# Designing a nanobody against archaeal prefoldin subunit beta

The target was the beta subunit of archaeal prefoldin, a chaperone that captures unfolded proteins. The site comprised helical residues between Ala35 and Lys49 and between Ala72 and Leu76, loop residues Ala50 and Ala54, and strand residues Lys55 to Ser59 and Met64.

Target sequence: MSQELPQDIQQKIRNFQVLQQNLQSLNEQKYSLEAQLKEITTAKEFLEKAPGEAKIFKSIGGLMVESAKDKAMVDLKENEEIISTRVKKLDLTIEKTKAKFEEMKNDINSSLKNRMG

Starting nanobody: QVQLVESGGGLVQPGGSLRLSCAASRSLSYYNIVGWYRQAPGKERESVASHGGSSFTAYADSVKGRFTISRDNAKNTVYLQMNSLKPEDTAVYYCTTRLGGSDEESWGQGTQVTVSS

In silico complex, binder last:
Amino acid sequence: MSQELPQDIQQKIRNFQVLQQNLQSLNEQKYSLEAQLKEITTAKEFLEKAPGEAKIFKSIGGLMVESAKDKAMVDLKENEEIISTRVKKLDLTIEKTKAKFEEMKNDINSSLKNRMG
Amino acid sequence: QVQLVESGGGLVQPGGSLRLSCAASRSLSYYNIVGWYRQAPGKERESVASHGGSSFTAYADSVKGRFTISRDNAKNTVYLQMNSLKPEDTAVYYCTTRLGGSDEESWGQGTQVTVSS
């Protein structure tokens, strides 16, 4: 506060803070998608083990709608594929963001070390 | 293992209602398949109602339209609302849970429901 860093270092710190927030947001998105995949796996297991004569209902907008077991299974498998693909794409983005995060962290640390020492 | 404790059973006249509760010793999530089974004297246990994933519910045909399973994951509790009770509903009712992907089910000790004039 009484001693300000050069503008280029200040900009690096701001960019790093934005990148850190972005990385956190990406990880939260991945966690949410993985939770959805686990719920789909549970639903598939439930449908597979349901007695053949059981009446199956799906919740849609707060309504319980009767559903055919085979159709529900197809829908779950399709949703699983969509979400799995999104996780794979998100993983690639996270890896790129982590690499840039470490690059900027090291650059800032080097800049601060040279100035302080 | 999850410990399960059922409550809410009792004696009721035909046409009456009861609400069963099942308290779980650990957190429940939509990764848990939850359900209710019943066993009348001299008969095999039968599935009554179950809930899998966040979206799917199954009912035995004999209770469809009269019984409703629900859960409150925040309270670690599973419910069975039983309406329009018949003498044939007389049984010991058991709460169950199984984590998706696991072969092991946890069972409560049961609660007696008796429907009699």

All structures and outcomes here came from computational prediction, and none was measured experimentally. Residues are numbered sequentially along each chain, without an antibody numbering scheme. Substitutions are always in the nanobody, whose binding loops are called CDR1, CDR2 and CDR3.

1. The first mutant changed Ser55 to Glu and Phe56 to Tyr, both in CDR2. Ser55 had shared a backbone hydrogen bond with target Ser59, while Phe56 had sat in a pocket formed by target Ala43, Phe46, Leu47, Ile56, Lys58, Ala72 and Leu76. The mutant ranked better than the start, and both substitutions were kept. Glu55 retained the backbone bond and lay against target Lys58, and Tyr56 kept the pocket contacts except Ile56. An acid near lysine or the added ring hydroxyl may have helped, but their effects were not separated.

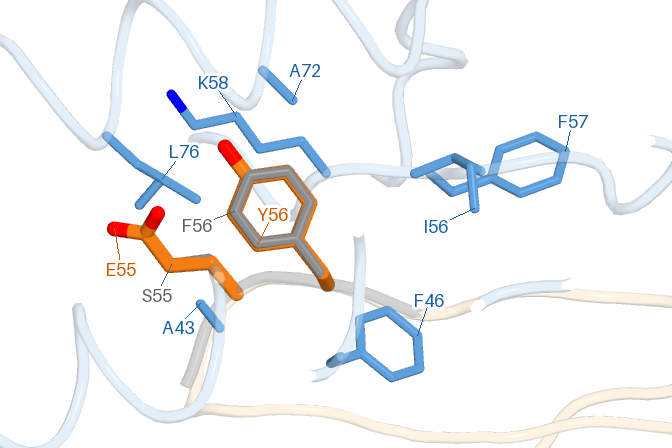
Ser55 to Glu and Phe56 to Tyr near target Phe46, Lys58 and Leu76, with old side chains gray, new ones orange and target residues blue. Throughout, dashed lines are the polar contacts of just the one model drawn; the description keeps to bonds found in a majority of the models.

2. Glu55 to Gly and Tyr56 to Ile replaced the side chain beside target Lys58 and the ring in the pocket. This mutant scored far below the best design so far and was dropped. It could not be placed reliably on the target, so its contacts were unknown. A short, branched isoleucine probably could not fill the space that the ring had occupied.

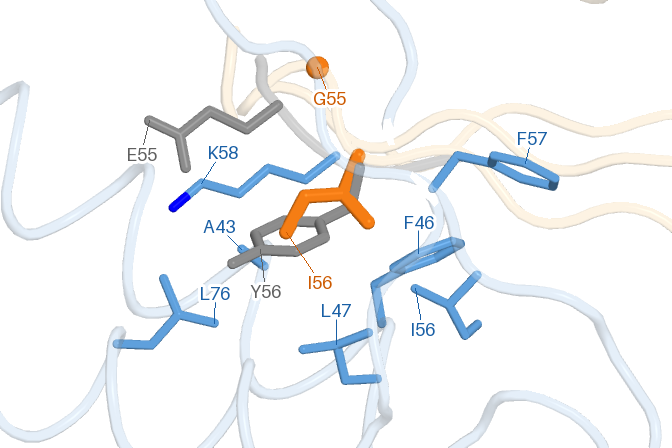
Glu55 to Gly and Tyr56 to Ile, laid onto the earlier design's pose near target Phe46, Leu47 and Lys58.

3. Thr57 to Tyr altered a CDR2 residue that paired with the backbone of target Phe57 and touched target Met64. The substitution was predicted to stabilize the complex and was carried forward. Tyr57 had the same partners. Elsewhere, binder Glu55 gained a salt bridge to target Lys58, while binder Asp61 lost one to target Lys55. The broad ring may have covered the methionine better, although the contacts did not settle this.

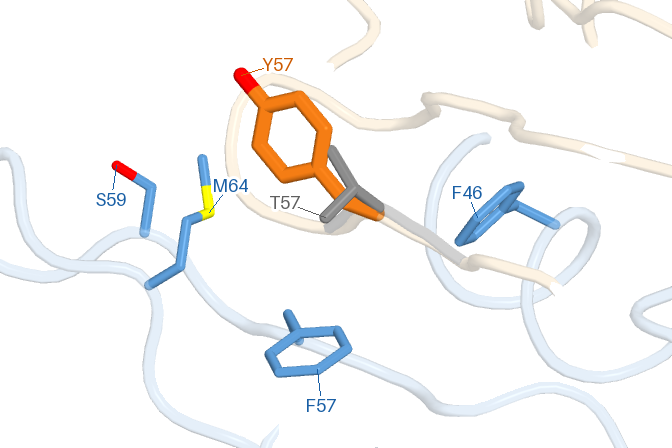
Thr57 to Tyr beside target Phe57, Ser59 and Met64.

4. His51 to Leu and Ala58 to Phe came together in CDR2, where His51 had grazed target Phe46 and Ala58 had rested on it. The pair ranked far worse and was discarded. Leu51 remained peripheral, and Phe58 reached target Phe46, Ala54 and Ile56, but binder Tyr59 lost its backbone bond to target Lys55. The bulky ring may have wedged the paired strands apart, though a cost from Leu51 could not be excluded.

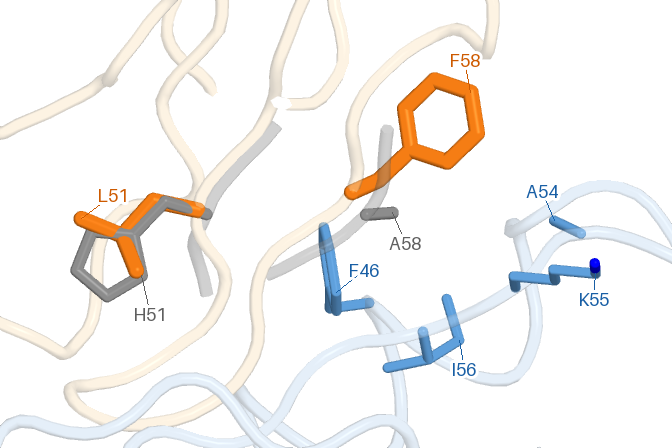
His51 to Leu and Ala58 to Phe near target Phe46, Ala54, Lys55 and Ile56.

5. Glu55 to Gly, now alone, removed the side chain that formed a salt bridge with target Lys58. The mutant scored about level with the best design so far, so Glu55 stayed. Gly55 preserved the backbone bond to target Ser59, and binder Ser54 gained a backbone hydrogen bond to target Lys58. The salt bridge thus seemed dispensable, which pointed to Ile56 as the likelier problem in mutant 2.

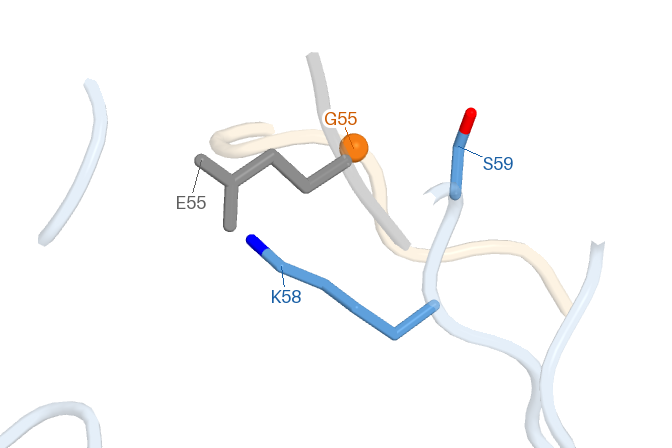
Glu55 to Gly beside target Lys58 and Ser59.

6. Ala58 to Ile enlarged the small side chain resting on target Phe46. This mutant was predicted to bind more weakly and was set aside. Ile58 touched target Phe46, Ala50 and Ile56, but binder Tyr56 lost contact with target Ala43 and Phe46. In this setting, the extra bulk appeared to disturb the nearby ring in its pocket.

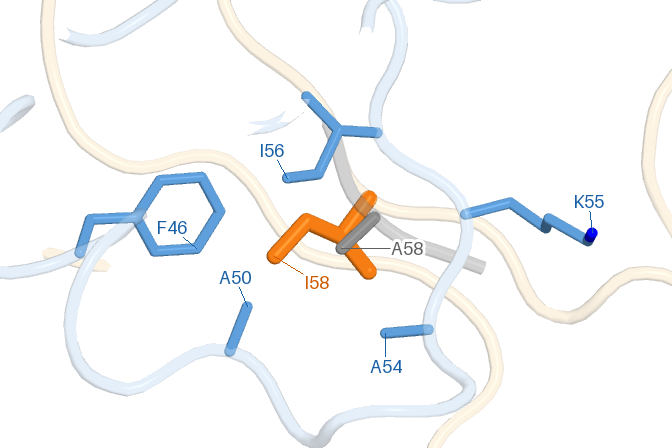
Ala58 to Ile near target Phe46, Ala50 and Ile56.

7. Glu55 to Gly and Ala58 to Ile were combined with Gly100 to Ala in CDR3. Glu55 had paired with target Lys58, Ala58 had touched target Phe46, and Gly100 had only skimmed target Thr42 and Glu45. The combination ranked better and became the best design so far. Ala100 settled against Thr42 and Glu45, Gly55 kept its backbone bond, and Ile58 met target Phe46, Ala50 and Ala54. Binder Tyr30 also gained contacts with target Ala35 and Lys38 and a backbone hydrogen bond to target Thr42. The new methyl group may have seated the loops on the helix in a way that accommodated isoleucine, but Ala100 was never tested alone.

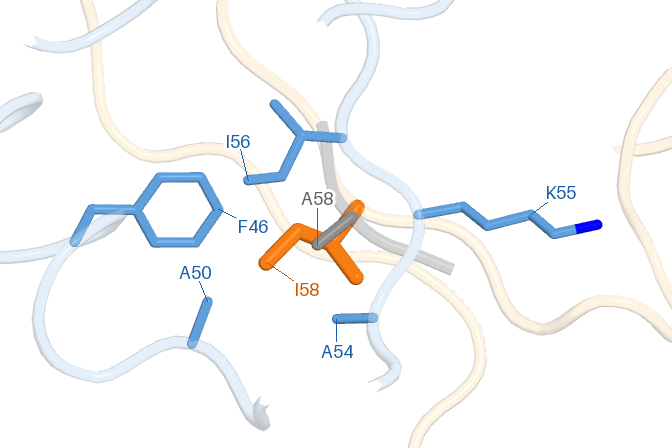
Ala58 to Ile in the combined mutant, near target Phe46, Ala50 and Ala54.

8. Gly52 to Lys and Gly55 to Leu added side chains to CDR2 residues whose backbones bonded to target Ala43 and Ser59, respectively. Predicted binding was much weaker, and both glycines stayed. Lys52 formed a salt bridge with target Glu39 and a hydrogen bond with target Thr42, and Leu55 leaned on target Lys58. However, binder Tyr30 lost its newly gained helix contacts. A long side chain at position 52 probably prevented close approach to the helix, despite its attractive interactions.

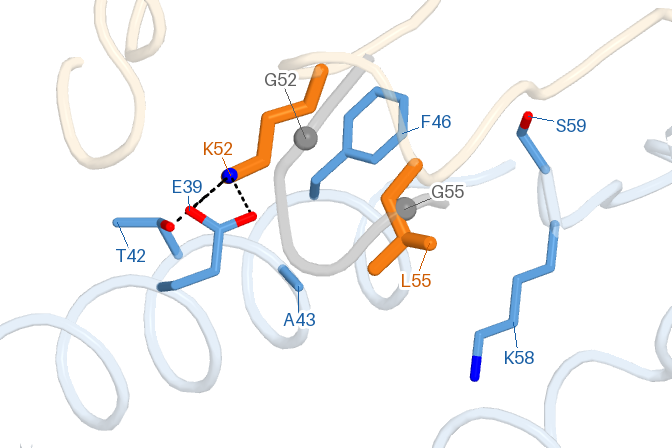
Gly52 to Lys and Gly55 to Leu near target Glu39, Thr42 and Lys58.

9. This mutant carried Tyr31 to Ile in CDR1, with Tyr57 to Met and Tyr59 to Phe in CDR2. On the target, Tyr31 had touched Lys38 and Thr41, Tyr57 had covered Met64, and Tyr59 had lain against Phe57. The mutant scored below the best design so far and was not kept. Met57 added contact with target Ser59 and Phe59 with target Met64, but Ile31 hardly reached the helix. Looser helix packing may have outweighed the additions along the strands.

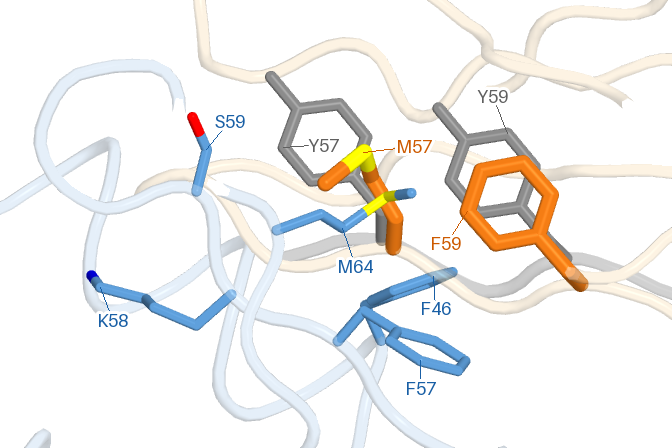
Tyr57 to Met and Tyr59 to Phe beside target Phe57, Ser59 and Met64.

10. Tyr31 to Arg, Ile33 to Thr and Tyr57 to Val were made together. The old side chains had touched target Lys38 and Thr41, Thr42 and Phe46, and Met64, respectively. The result ranked far worse and was rejected. Arg31 merely brushed target Thr42, Thr33 kept only target Phe46, and binder Ser54 lost its hydrogen bonds to the helix backbone. Val57 still paired with the target strand. Reduced hydrophobic coverage was a plausible cause, though no single substitution could be blamed.

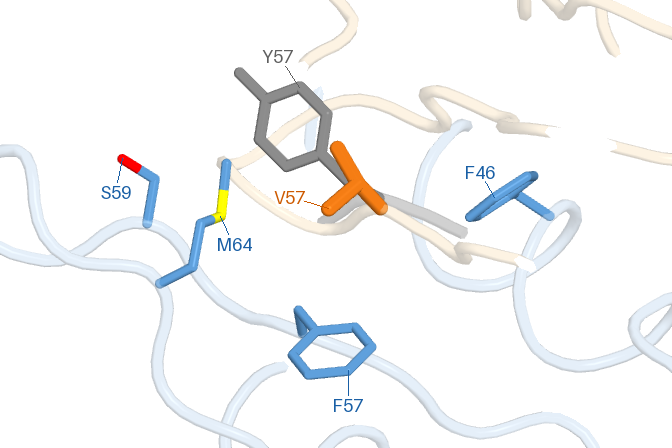
Tyr57 to Val beside target Phe57 and Met64.

11. Arg98 to Gly removed a CDR3 side chain that formed a salt bridge with target Glu45 but also lay near the positive target Lys49. The substitution was expected to hurt, so arginine stayed. Gly98 made no lasting contact, and binder Gly52 and Ser54 lost hydrogen bonds to target Ala43 and Glu39. The bridge seemed worth more than any repulsion from lysine, although glycine may also have loosened the loop.

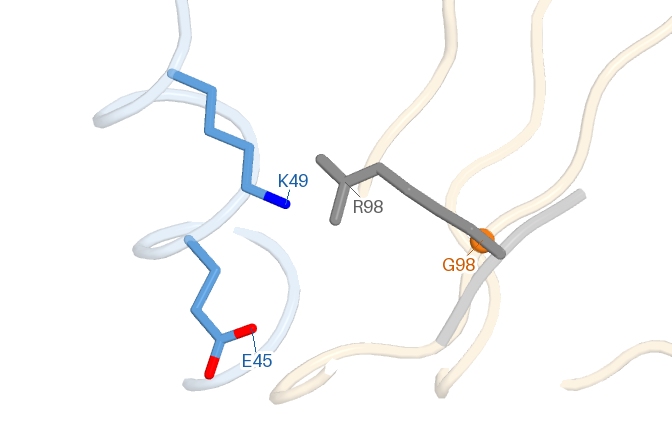
Arg98 to Gly near target Glu45 and Lys49.

12. Gly52 to Leu and Tyr57 to Ser changed the glycine bonded to target Ala43 and the ring over target Met64. The pair was predicted to destabilize the complex greatly and was dropped. Leu52 touched target Ala43 and Phe46 but lacked the backbone bond, and binder Tyr30 and Tyr31 lost helix contacts. Ser57 kept its strand pairing without reaching Met64. Crowding at position 52, as suspected with lysine, probably added to the loss of coverage at 57.

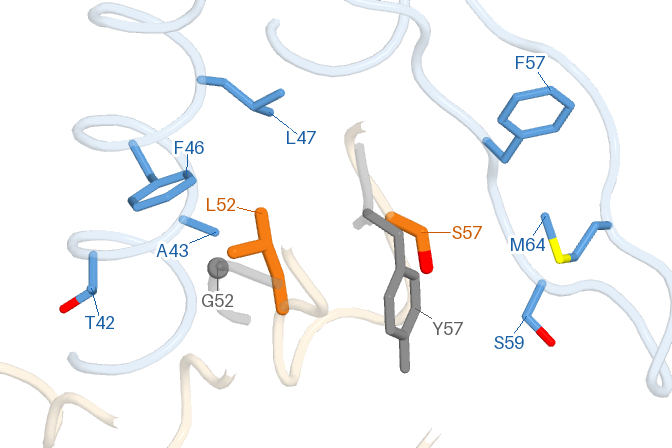
Gly52 to Leu and Tyr57 to Ser near target Ala43, Phe46 and Met64.

13. Gly53 to Ala accompanied Tyr56 to Ser in CDR2. Gly53 had made only glancing contact with target Glu39 and Ala43, whereas Tyr56 had filled the pocket. The mutant scored far below the best design so far and was discarded. No dependable binding arrangement emerged. A small polar serine would have left the largely hydrophobic pocket empty, though Ala53 may also have strained the loop.

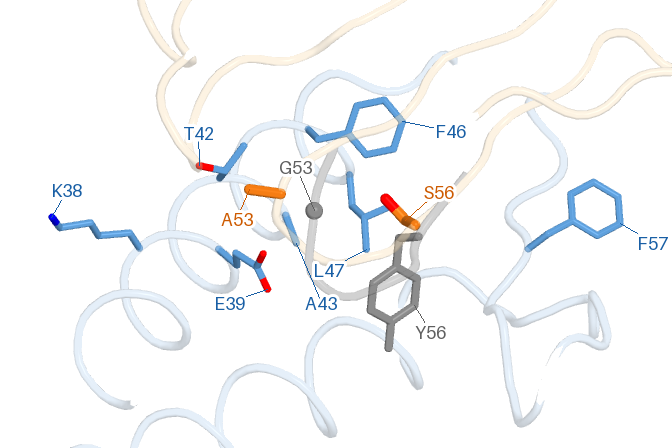
Gly53 to Ala and Tyr56 to Ser, laid onto the earlier design's pose near target Glu39, Ala43 and Phe46.

14. Tyr57 to Lys, on its own, replaced the ring lying on target Met64. It ranked far worse, and tyrosine was retained. Lys57 still touched Met64 and bonded to the backbone of target Phe57, so its own contacts did not explain the drop. Elsewhere, the losses included a salt bridge from binder Asp103 to target Lys49. A flexible, positive side chain presumably suited this hydrophobic patch, with target lysines nearby, less well than a ring.

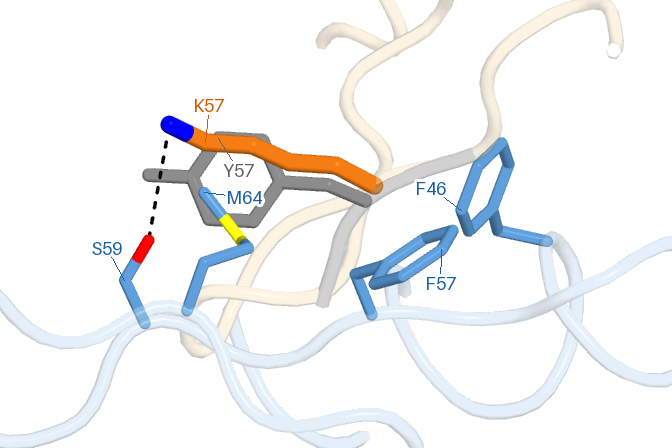
Tyr57 to Lys beside target Phe57, Ser59 and Met64.

15. Ile33 to Met, Tyr56 to Val and Arg98 to Lys altered all three loops. Ile33 had touched target Thr42 and Phe46, Tyr56 had occupied the pocket, and Arg98 had paired with target Glu45. The mutant was predicted to bind far more weakly and was not kept. Its position on the target was uncertain, as in the earlier mutants lacking a ring at 56. That pattern made Val56 the leading suspect, without isolating it.

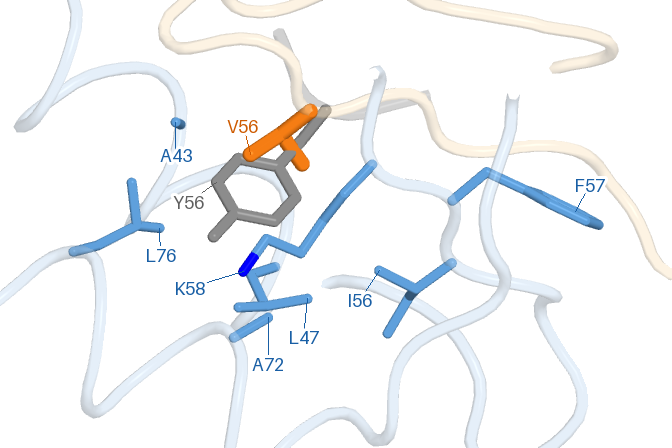
Tyr56 to Val with target Leu47, Lys58, Ala72 and Leu76.

16. Tyr30 to Arg and Tyr31 to His in CDR1 were joined by Ser50 to Thr in CDR2. The tyrosines had lined the target helix from Ala35 to Thr42, and Ser50 had touched target Phe46. This set scored far below the best design so far and was dropped. Arg30 formed a salt bridge with target Glu39, His31 hydrogen-bonded to target Thr42, and Thr50 stayed on Phe46. Binder Gly52 and Ser54, however, lost bonds to the helix backbone. The new polar pairs apparently could not replace the fit of the original residues.

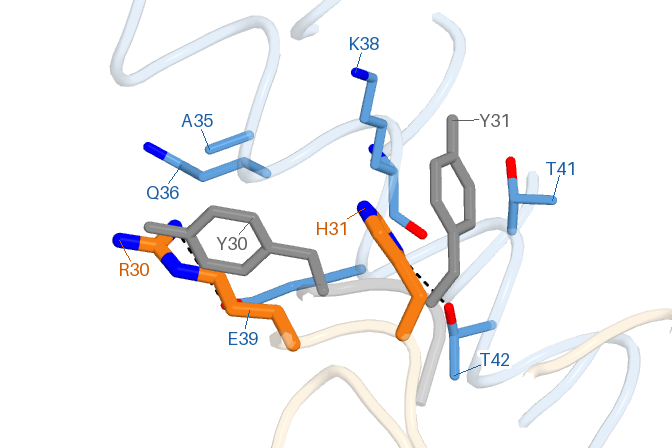
Tyr30 to Arg and Tyr31 to His near target Lys38, Glu39 and Thr42.

17. Gly101 to Glu changed a CDR3 residue whose backbone hydrogen-bonded to target Glu45. The substitution was expected to hurt and was not adopted. Glu101 found no stable partner, and binder Tyr30 lost much of its hold on the helix, although binder Tyr59 regained its bond to target Lys55. Repulsion between the two glutamates was a likely cause.

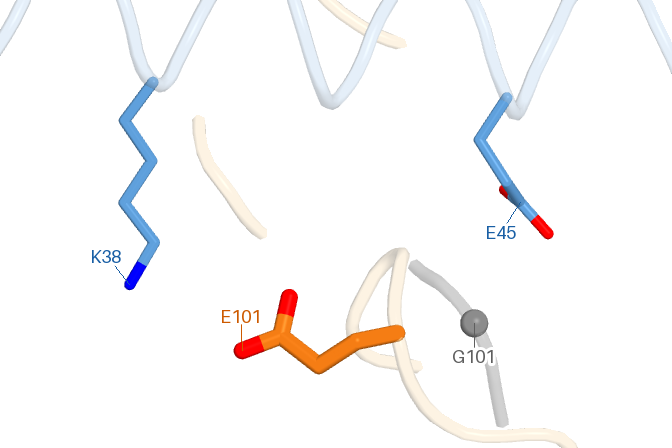
Gly101 to Glu near target Lys38 and Glu45.

18. Tyr56 to Trp enlarged the ring held among target Phe46, Leu47, Lys58, Ala72 and Leu76. The mutant ranked worse, leaving tyrosine in place. Trp56 kept those partners and added target Ala43, Ile56 and Phe57, but binder Tyr30 lost target Ala35, Lys38 and Thr42. The pocket seemed to accept the larger ring only by shifting the nanobody at the expense of CDR1.

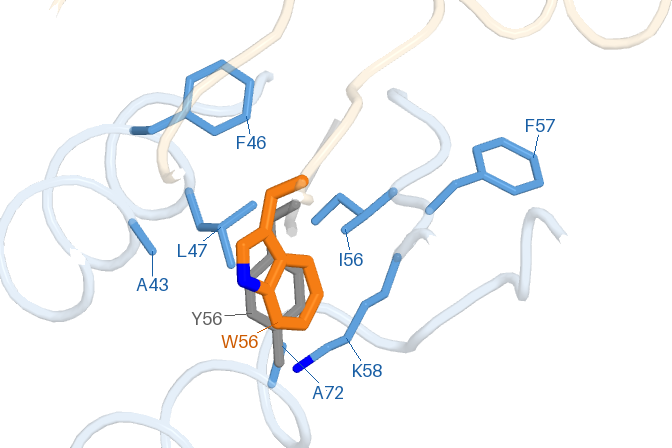
Tyr56 to Trp among target Ala43, Phe46, Leu47 and Ile56.

The best design overall was mutant 7, which differed from the start by Ser55 to Gly, Phe56 to Tyr, Thr57 to Tyr, Ala58 to Ile and Gly100 to Ala. It ranked far better than the starting nanobody, and its interface was predicted with moderate confidence.

Final nanobody: QVQLVESGGGLVQPGGSLRLSCAASRSLSYYNIVGWYRQAPGKERESVASHGGSGYYIYADSVKGRFTISRDNAKNTVYLQMNSLKPEDTAVYYCTTRLAGSDEESWGQGTQVTVSS

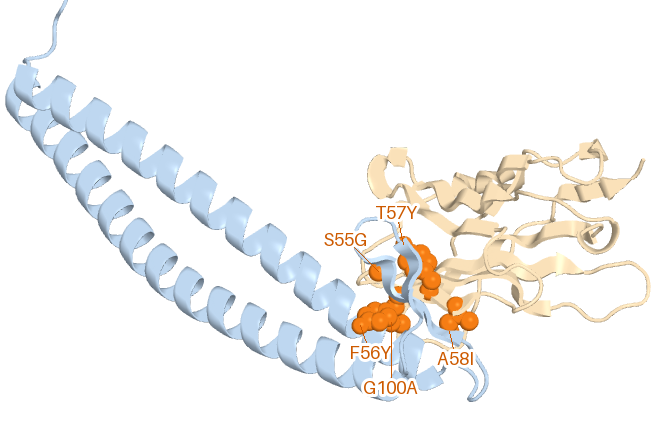
The whole final complex, with the target pale blue, the nanobody pale orange and side chains that differ from the start as orange spheres.

The predictions favored a binder whose CDR2 paired with the target strand, through backbone bonds from binder positions 55 and 57 to target Ser59 and Phe57. Position 55 needed no side chain for this. Between them, position 56 called for an aromatic ring in the pocket around target Phe46, Leu47 and Leu76, with tyrosine preferred to tryptophan. Tyrosine was also favored at 57, over target Met64. Isoleucine at 58 depended on context, ranking worse alone but forming part of the best combination.

Along the target helix, the favored design had tyrosines at binder positions 30 and 31, isoleucine at 33, glycine at 52 and alanine at 100. Target Glu45 was best met by binder Arg98 and the backbone of binder Gly101.

The predictions argued against lysine at 57, an acid at 101 and removal of the side chain at 98. On the less direct evidence of combined substitutions, they also disfavored small nonaromatic residues at 56, bulk at 52 and phenylalanine at 58. Added local contacts often came with losses elsewhere, and the preferred binder engaged the pocket, the strand and the helix together.